Binder mutations at the interface with AbiGI

The target was the abortive infection protein AbiGI from Bacillota.

Target sequence: MLDMILARKLVIHMKSIEQLVDPSGVILTRDAEESGISKYALYAFLEKNSFEKVGQGIYVSPTAWADELYILSLRCPKGVISHDEALYHYGLIDREPLQRTITVYTGYSTSRLTRGGIKVFTVKKELLGLGKIVVSTSFGHNIPMYDMDRTICDLIRNRSRFEIQDYQMALQSYIRNKNKDLNKLMGYAKAFHVDAKVREYMEVML

Starting minibinder sequence: SLLEELGLDPETATPEEIEAAMMRFAARVGLYLARSAFEDAADEYGDEDGEGYSDEDVEQLARRFSREYIEELLQ

In silico complex, binder last:
């Protein structure tokens, strides 16, 4: 009798924790804590379901299709999704990047990111937030990303970090994109002191 | 079901079998939680000491966590 009560109690805890797993299979320990779930009940659930730890307090179901950009943003909250990922998001290149890409400030310790296969760019700390917006991933998560015009400024500034085919496609696609804002582009270029270079590119390509 | 995950037939398992299986499960949970705690400590401080905790340290913490989990379930 008592043993059946204990078994049912465990099942009820598992069901309540299951509801905290988001559609992409991610669960955060802080969400369980805020819901009043004990650490023992949470870790029993994680162990039973073979969840993988992908960062402190971040666990992912082994059977789910992970939202890798969202997980990256959780692991690196000071970073902004950028460059290759942003180009693909805006449809300026037609192939998915082989590496996830992020921008952090100069002096940020990047070794864990690069060992994890992340393509990393750096900028001065005061410029990190310039052109940062919030976009939704295909799983519906909000992540920080640069807007399209900042992304093109970054493309031109970092030409050597791109394959020539992607670089050319992105610029040609941008010129044809009706949502481009050349005033924003030139403002970003001025902030990075590359406005003369960007203007020269635009005059040739228009 | 959980009983099936514990290796038990939910229609024939005895109270003694259920209790033993739950104690084994609590031991697994205690170990998992203890390992996670040491991993978090290593990440937060890096390799300041240049050495991790021993397996014996992990096992000791795991036994404490397993006991605490069982106590929580009995409440």
């Amino acid at each position: 009798m008592l043993d059946m009560i204990l078994a049912r109690k465990l099942v009820i805890h598992m069901k309540s924790i299951e509801q905290l797993v988001d559609p992409s299979g991610v669960i955060l320990t802080r969400d369980a804590e805020e819901s009043g779930i004990s650490k023992y009940a949470l870790y029993a659930f994680l162990e039973k379901n073979s969840f993988e730890k992908v960062g402190q307090g971040i666990y992912v179901s082994p059977t789910a299709w992970a939202d890798e950009l969202y997980i990256l943003s959780l692991r690196c909250p000071k970073g902004v999704i950028s460059h290759d990922e942003a180009l693909y998001h805006y449809g300026l290149i037609d192939r998915e990047p082989l590496q996830r890409t992020i921008t952090v400030y100069t002096g940020y310790s990047t070794s864990r990111l690069t060992r994890g296969g992340i393509k990393v760019f750096t900028v001065k700390k005061e410029l990190l937030g310039l052109g940062k917006i919030v976009v939704s991933t295909s799983f519906g998560h909000n992540i920080p990303m640069y807007d399209m015009d900042r992304t093109i400024c970054d493309l031109i500034r970092n030409r050597s970090r791109f394959e020539i085919q992607d670089y050319q496609m992105a610029l040609q696609s941008y010129i044809r994109n009706k949502n481009k804002d050349l005033n924003k582009l030139m403002g970003y270029a001025k902030a990075f002191h590359v406005d003369a270079k960007v203007r020269e590119y635009m005059e040739v390509m228009l | 079901s959980l009983l099936e995950e514990l290796g038990l037939d939910p229609e024939t398992a005895t109270p003694e079998e259920i209790e033993a299986a739950m104690m084994r499960f609590a031991a697994r949970v205690g170990l998992y939680l203890a390992r996670s705690a040491f991993e978090d400590a290593a990440d937060e401080y890096g390799d300041e000491d240049g050495e991790g905790y021993s397996d014996e340290d992990v096992e000791q913490l795991a036994r404490r966590f397993s006991r605490e989990y069982i106590e929580e379930l009995l409440q």

All structures and effects on binding described here were computed predictions, presumably reasonable but never measured.

The first candidate changed binder Leu2 to Arg and Glu5 to Asp in helix 1, and was predicted to bind about as tightly as the start. Arg2 kept leucine's contact with target Val11 but lost Leu10, while the shorter Asp5 still reached target Lys48. The starting design remained the template, the best design so far and the basis for further mutations.

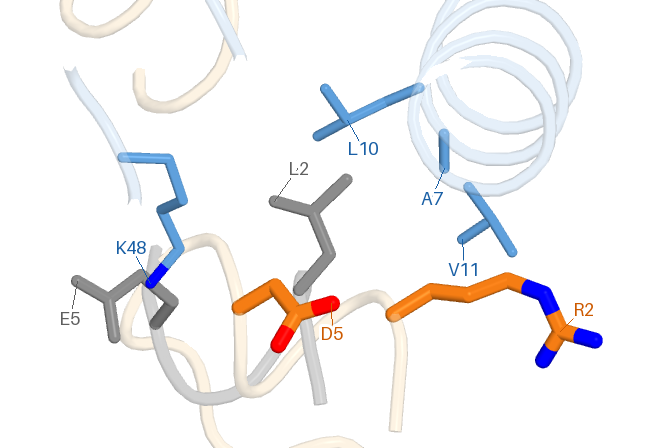
Leu2 to Arg and Glu5 to Asp, with old side chains gray, new ones orange, and target Leu10, Val11 and Lys48 blue. Dashes in these pictures mark polar contacts in a single prediction; only those that persist from model to model count as bonds in the text.

Mutating binder Asp43 to Glu in helix 2 left the expected affinity about the same. Aspartate had only grazed target Arg112, and the longer glutamate rested against it, apparently to little benefit. The mutation was not kept.

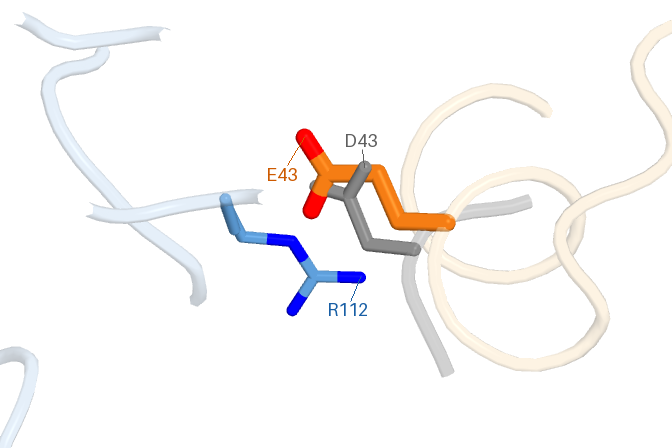
Asp43 to Glu beside target Arg112.

Phe25 to Ser and Arg35 to Glu, both in binder helix 2, made little difference to predicted binding. Phe25 had lain against target Leu10, Met14, Ala44 and Lys48, and serine lost all of this, while position 35 made no lasting contact in either form. The contacts did not explain why so much packing could be spared. The template stayed as it was.

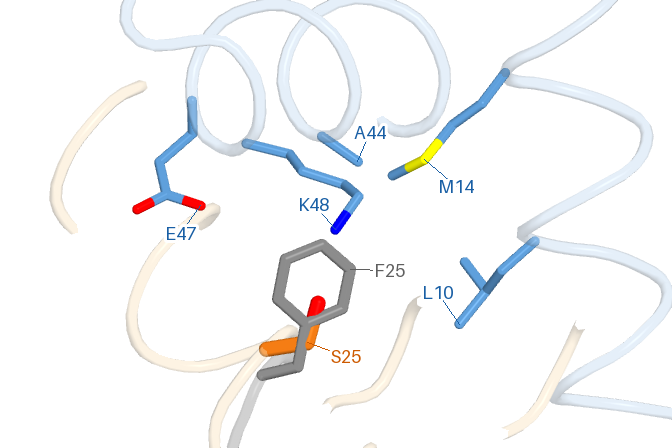
Phe25 to Ser with target Leu10, Met14, Ala44 and Lys48.

A candidate with binder Leu2 to Phe and Met23 to Arg was predicted to bind more tightly. Phe2 retained the packing on target Leu10 and Val11 and also reached Lys48, whereas position 23 in helix 2 had no stable partner before or after. The larger ring may have covered this mostly nonpolar patch better, though the mutations were not tested separately. Both entered the template.

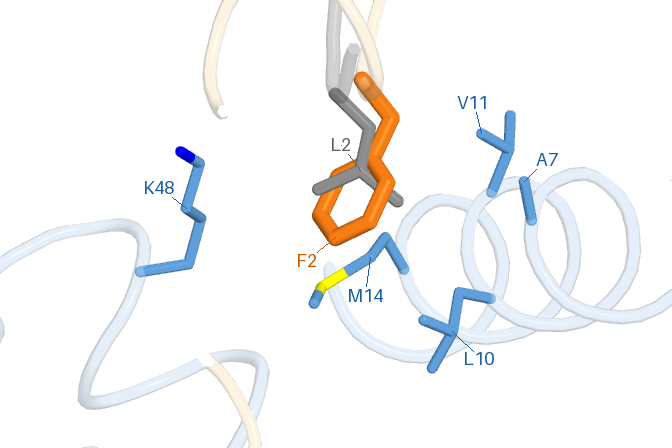
Leu2 to Phe with target Leu10, Val11 and Lys48.

Together, binder Glu5 to Asp and Ala37 to Glu were expected to enhance affinity. Either acid at position 5 formed a salt bridge with target Lys48. In helix 2, Glu37 gained a salt bridge to target Lys39 where alanine had made no steady contact. This new charge pair was a plausible but unproven source of the gain, and both mutations were carried forward.

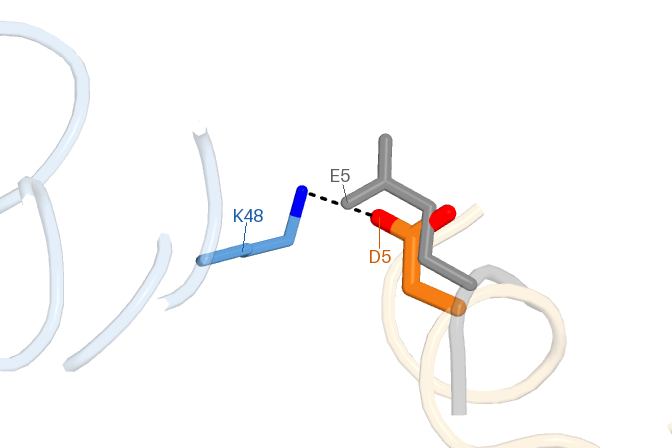
Glu5 to Asp beside target Lys48.

With binder Arg23 to Trp, predicted affinity hardly moved. Both side chains merely brushed target Leu2, suggesting that this position lay too near the edge of the interface to profit from a large ring. The template kept Arg23.

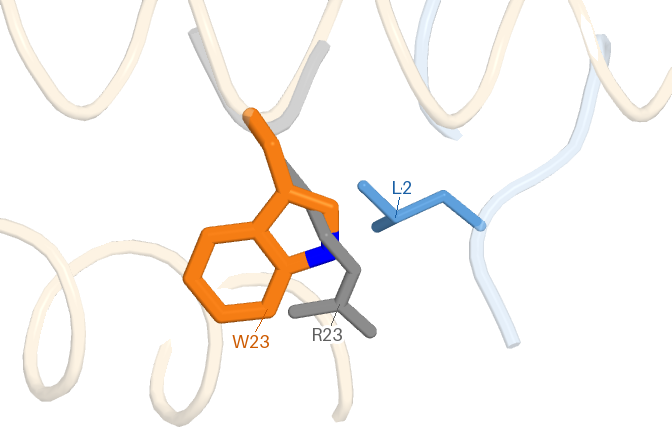
Arg23 to Trp near target Leu2.

Glu68 to Tyr and Glu72 to Gln, in binder helix 3, were expected to reduce affinity greatly. In the template, both glutamates lay against target Tyr40, with Glu68 hydrogen bonding to it and Glu72 to target Ser38. The candidate could not be placed reliably on the target, so disruption of these bonds was only a possible cause. Neither mutation was kept.

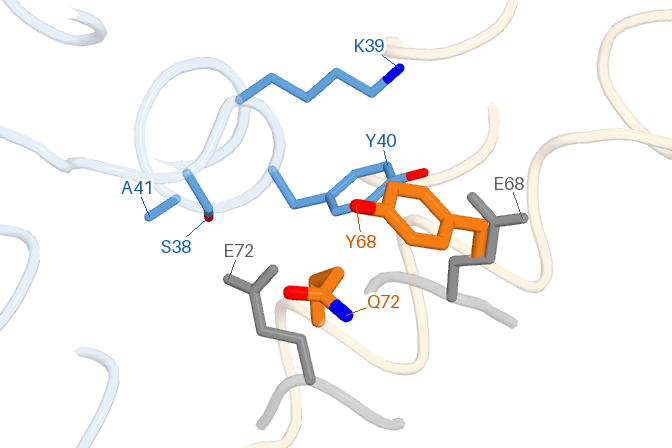
Glu68 to Tyr and Glu72 to Gln, overlaid on the template's pose, near target Ser38 and Tyr40.

The candidate carrying binder Leu33 to Asp and Leu74 to Arg was predicted to bind far more weakly. Leu33 in helix 2 had nestled against target Lys39, Tyr40 and Tyr43, but aspartate touched only Tyr43. Position 74 in helix 3 shifted from target Leu2 to Leu6. Each mutation put a charge against largely nonpolar surface, where shedding water is costly, so either could have contributed. Both were discarded.

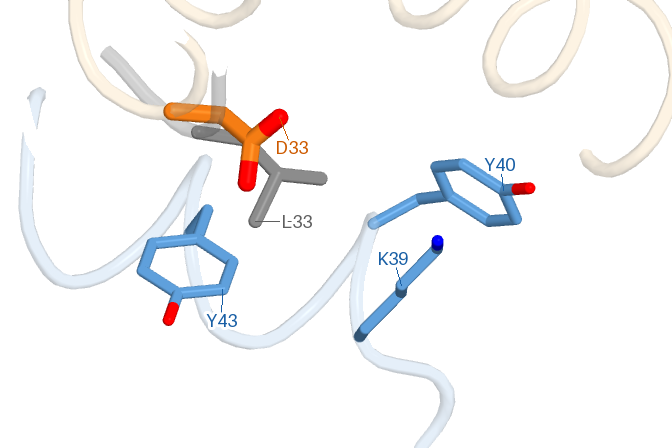
Leu33 to Asp with target Lys39, Tyr40 and Tyr43.

On its own, binder Phe2 to Gln was expected to reduce affinity. Glutamine kept target Val11 but exchanged Leu10 for Ala7, and binder Asp5 lost its salt bridge to target Lys48. Arginine had earlier lost Leu10 without evident cost relative to leucine, so the likelier lesson was a particular advantage of the aromatic ring. Phe2 stayed.

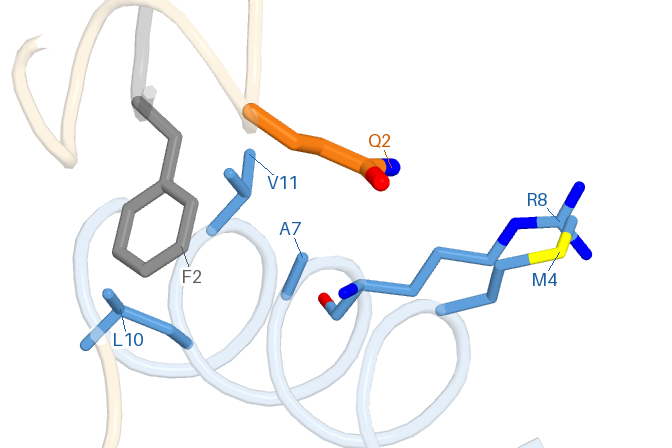
Phe2 to Gln with target Ala7, Leu10 and Val11.

Changing Leu73 to Pro in binder helix 3 gave a candidate predicted to bind much more weakly. Leucine had only skimmed target Leu6 and Lys9, and no dependable arrangement emerged for the mutant complex. Proline lacks the backbone amide hydrogen used in helical bonding, so it may have distorted the end of the helix. The template retained leucine.

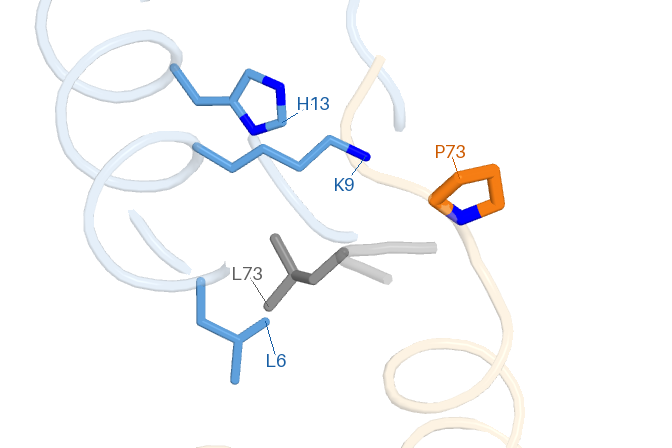
Leu73 to Pro, overlaid on the template's pose, near target Leu6, Lys9 and His13.

Binder Val29 to Tyr and Phe65 to Leu were expected to reduce affinity sharply. Val29 in helix 2 had fitted against target Tyr43 and Ala44, and Phe65 in helix 3 against target Tyr40. Tyrosine might have crowded the first site, or leucine underfilled the second, but the candidate's placement was too uncertain to tell. The pair was dropped.

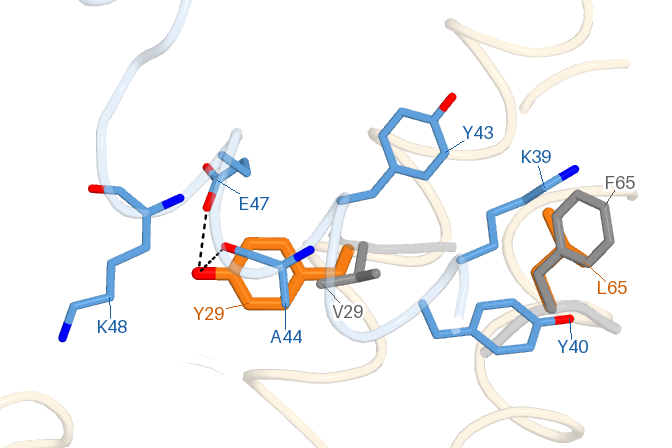
Val29 to Tyr and Phe65 to Leu with target Tyr40, Tyr43 and Ala44.

After Glu19 to Met in helix 2, the binder was predicted to bind about as tightly as before. The side chain moved from target Leu2 to Leu6, while target Leu10 lost binder Phe25 and gained binder Leu73. Packing seemed to be redistributed without net benefit, and the template was unchanged.

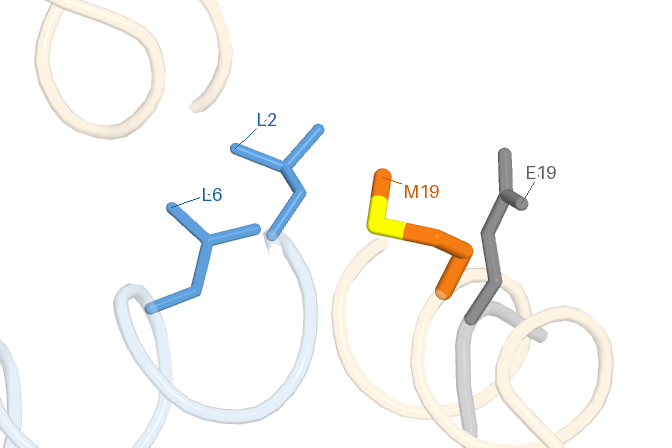
Glu19 to Met with target Leu2 and Leu6.

Tyr32 to Met in binder helix 2 was expected to enhance affinity. Methionine preserved the packing against target Tyr43, Leu46, Glu47 and Tyr59 but gave up a hydrogen bond to the backbone of target Phe51. Nearby, binder Ser36 gained packing and a hydrogen bond with target Tyr43. The slimmer, flexible side chain perhaps let the helix settle more snugly, and this candidate became the template.

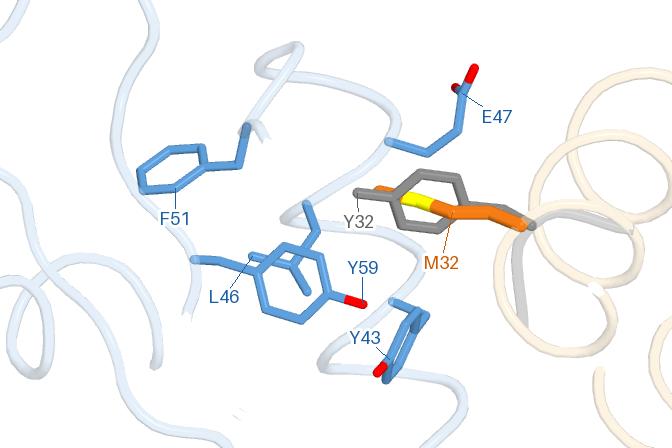
Tyr32 to Met with target Tyr43, Leu46, Glu47, Phe51 and Tyr59.

In a binder loop, Asp47 to Leu had no clear effect on predicted affinity. Its salt bridge with target Arg115 gave way to a backbone hydrogen bond with target Arg112. Binder Glu48 then paired with Arg115, which may have compensated. The mutation was not adopted.

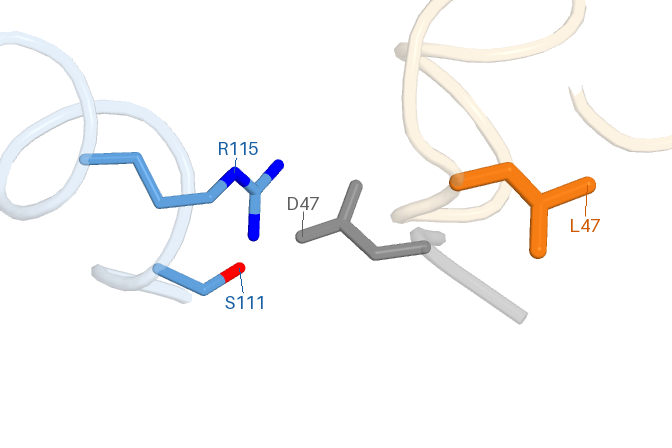
Asp47 to Leu near target Ser111 and Arg115.

Combining binder Asp43 to Gln with Glu68 to Tyr produced a candidate predicted to bind far more weakly. Gln43 still lay against target Arg112, with a backbone hydrogen bond replacing the salt bridge Asp43 made in this template. Tyr68 lost the hold on target Tyr40, as did binder Phe65, and binder Tyr69 left target Ala44. Both candidates containing Tyr68 had fared badly, casting suspicion on it, although it was never tested alone. The template stood.

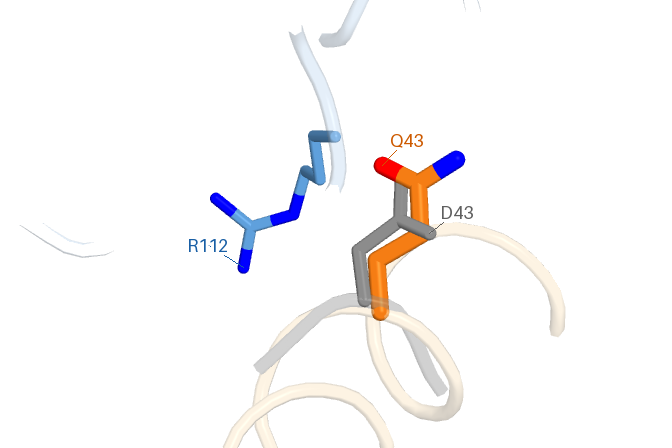
Asp43 to Gln beside target Arg112.

Pairing binder Asp43 to Glu with Asp47 to Leu left expected affinity essentially unchanged. The aspartates' salt bridges to target Arg112 and Arg115 disappeared, but binder Asp49 and Glu48, respectively, took them over. Neighboring acids thus appeared able to substitute for one another. Neither mutation was retained.

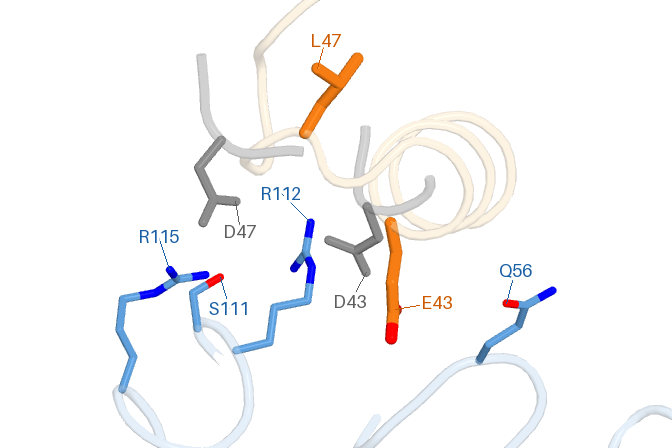
Asp43 to Glu and Asp47 to Leu with target Arg112 and Arg115.

The best design overall carried Leu2 to Phe, Glu5 to Asp, Met23 to Arg, Tyr32 to Met and Ala37 to Glu, and was predicted to bind far more tightly than the start.

Final sequence: SFLEDLGLDPETATPEEIEAAMRRFAARVGLMLARSEFEDAADEYGDEDGEGYSDEDVEQLARRFSREYIEELLQ

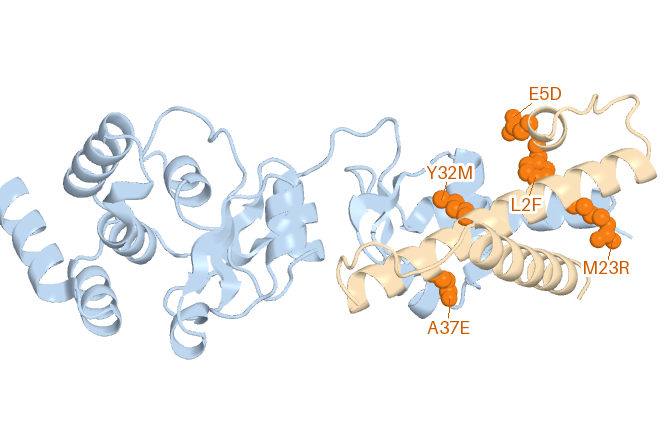
The whole final complex, with the target pale blue, the binder pale orange and the mutated side chains as orange spheres.

The predictions favored a nonpolar core on binder helix 2, with compact Val29, flexible Met32 and Leu33 gathered around target Tyr43, supported by an aromatic residue at binder position 2 against target Leu10 and Val11. In helix 3, they favored keeping Phe65, Tyr69 and the hydrogen-bonding Glu68 and Glu72 around target Tyr40 and Ser38. Binder Ser36 supplied further hydrogen bonds, and acids at positions 5, 39, 40, 43 and 47 met target Lys48, Lys53, Arg112 and Arg115. The case for binder Glu37 was less certain, since its salt bridge was not among the final contacts.

Binder positions 19, 23, 25, 35 and 47 tolerated the substitutions tried, and position 43 accepted either acid. The predictions disfavored glutamine at position 2 and proline at 73. On the evidence of paired mutations only, they also argued against charges at 33 and 74, a bulkier residue at 29 with a smaller one at 65, and tyrosine in place of Glu68.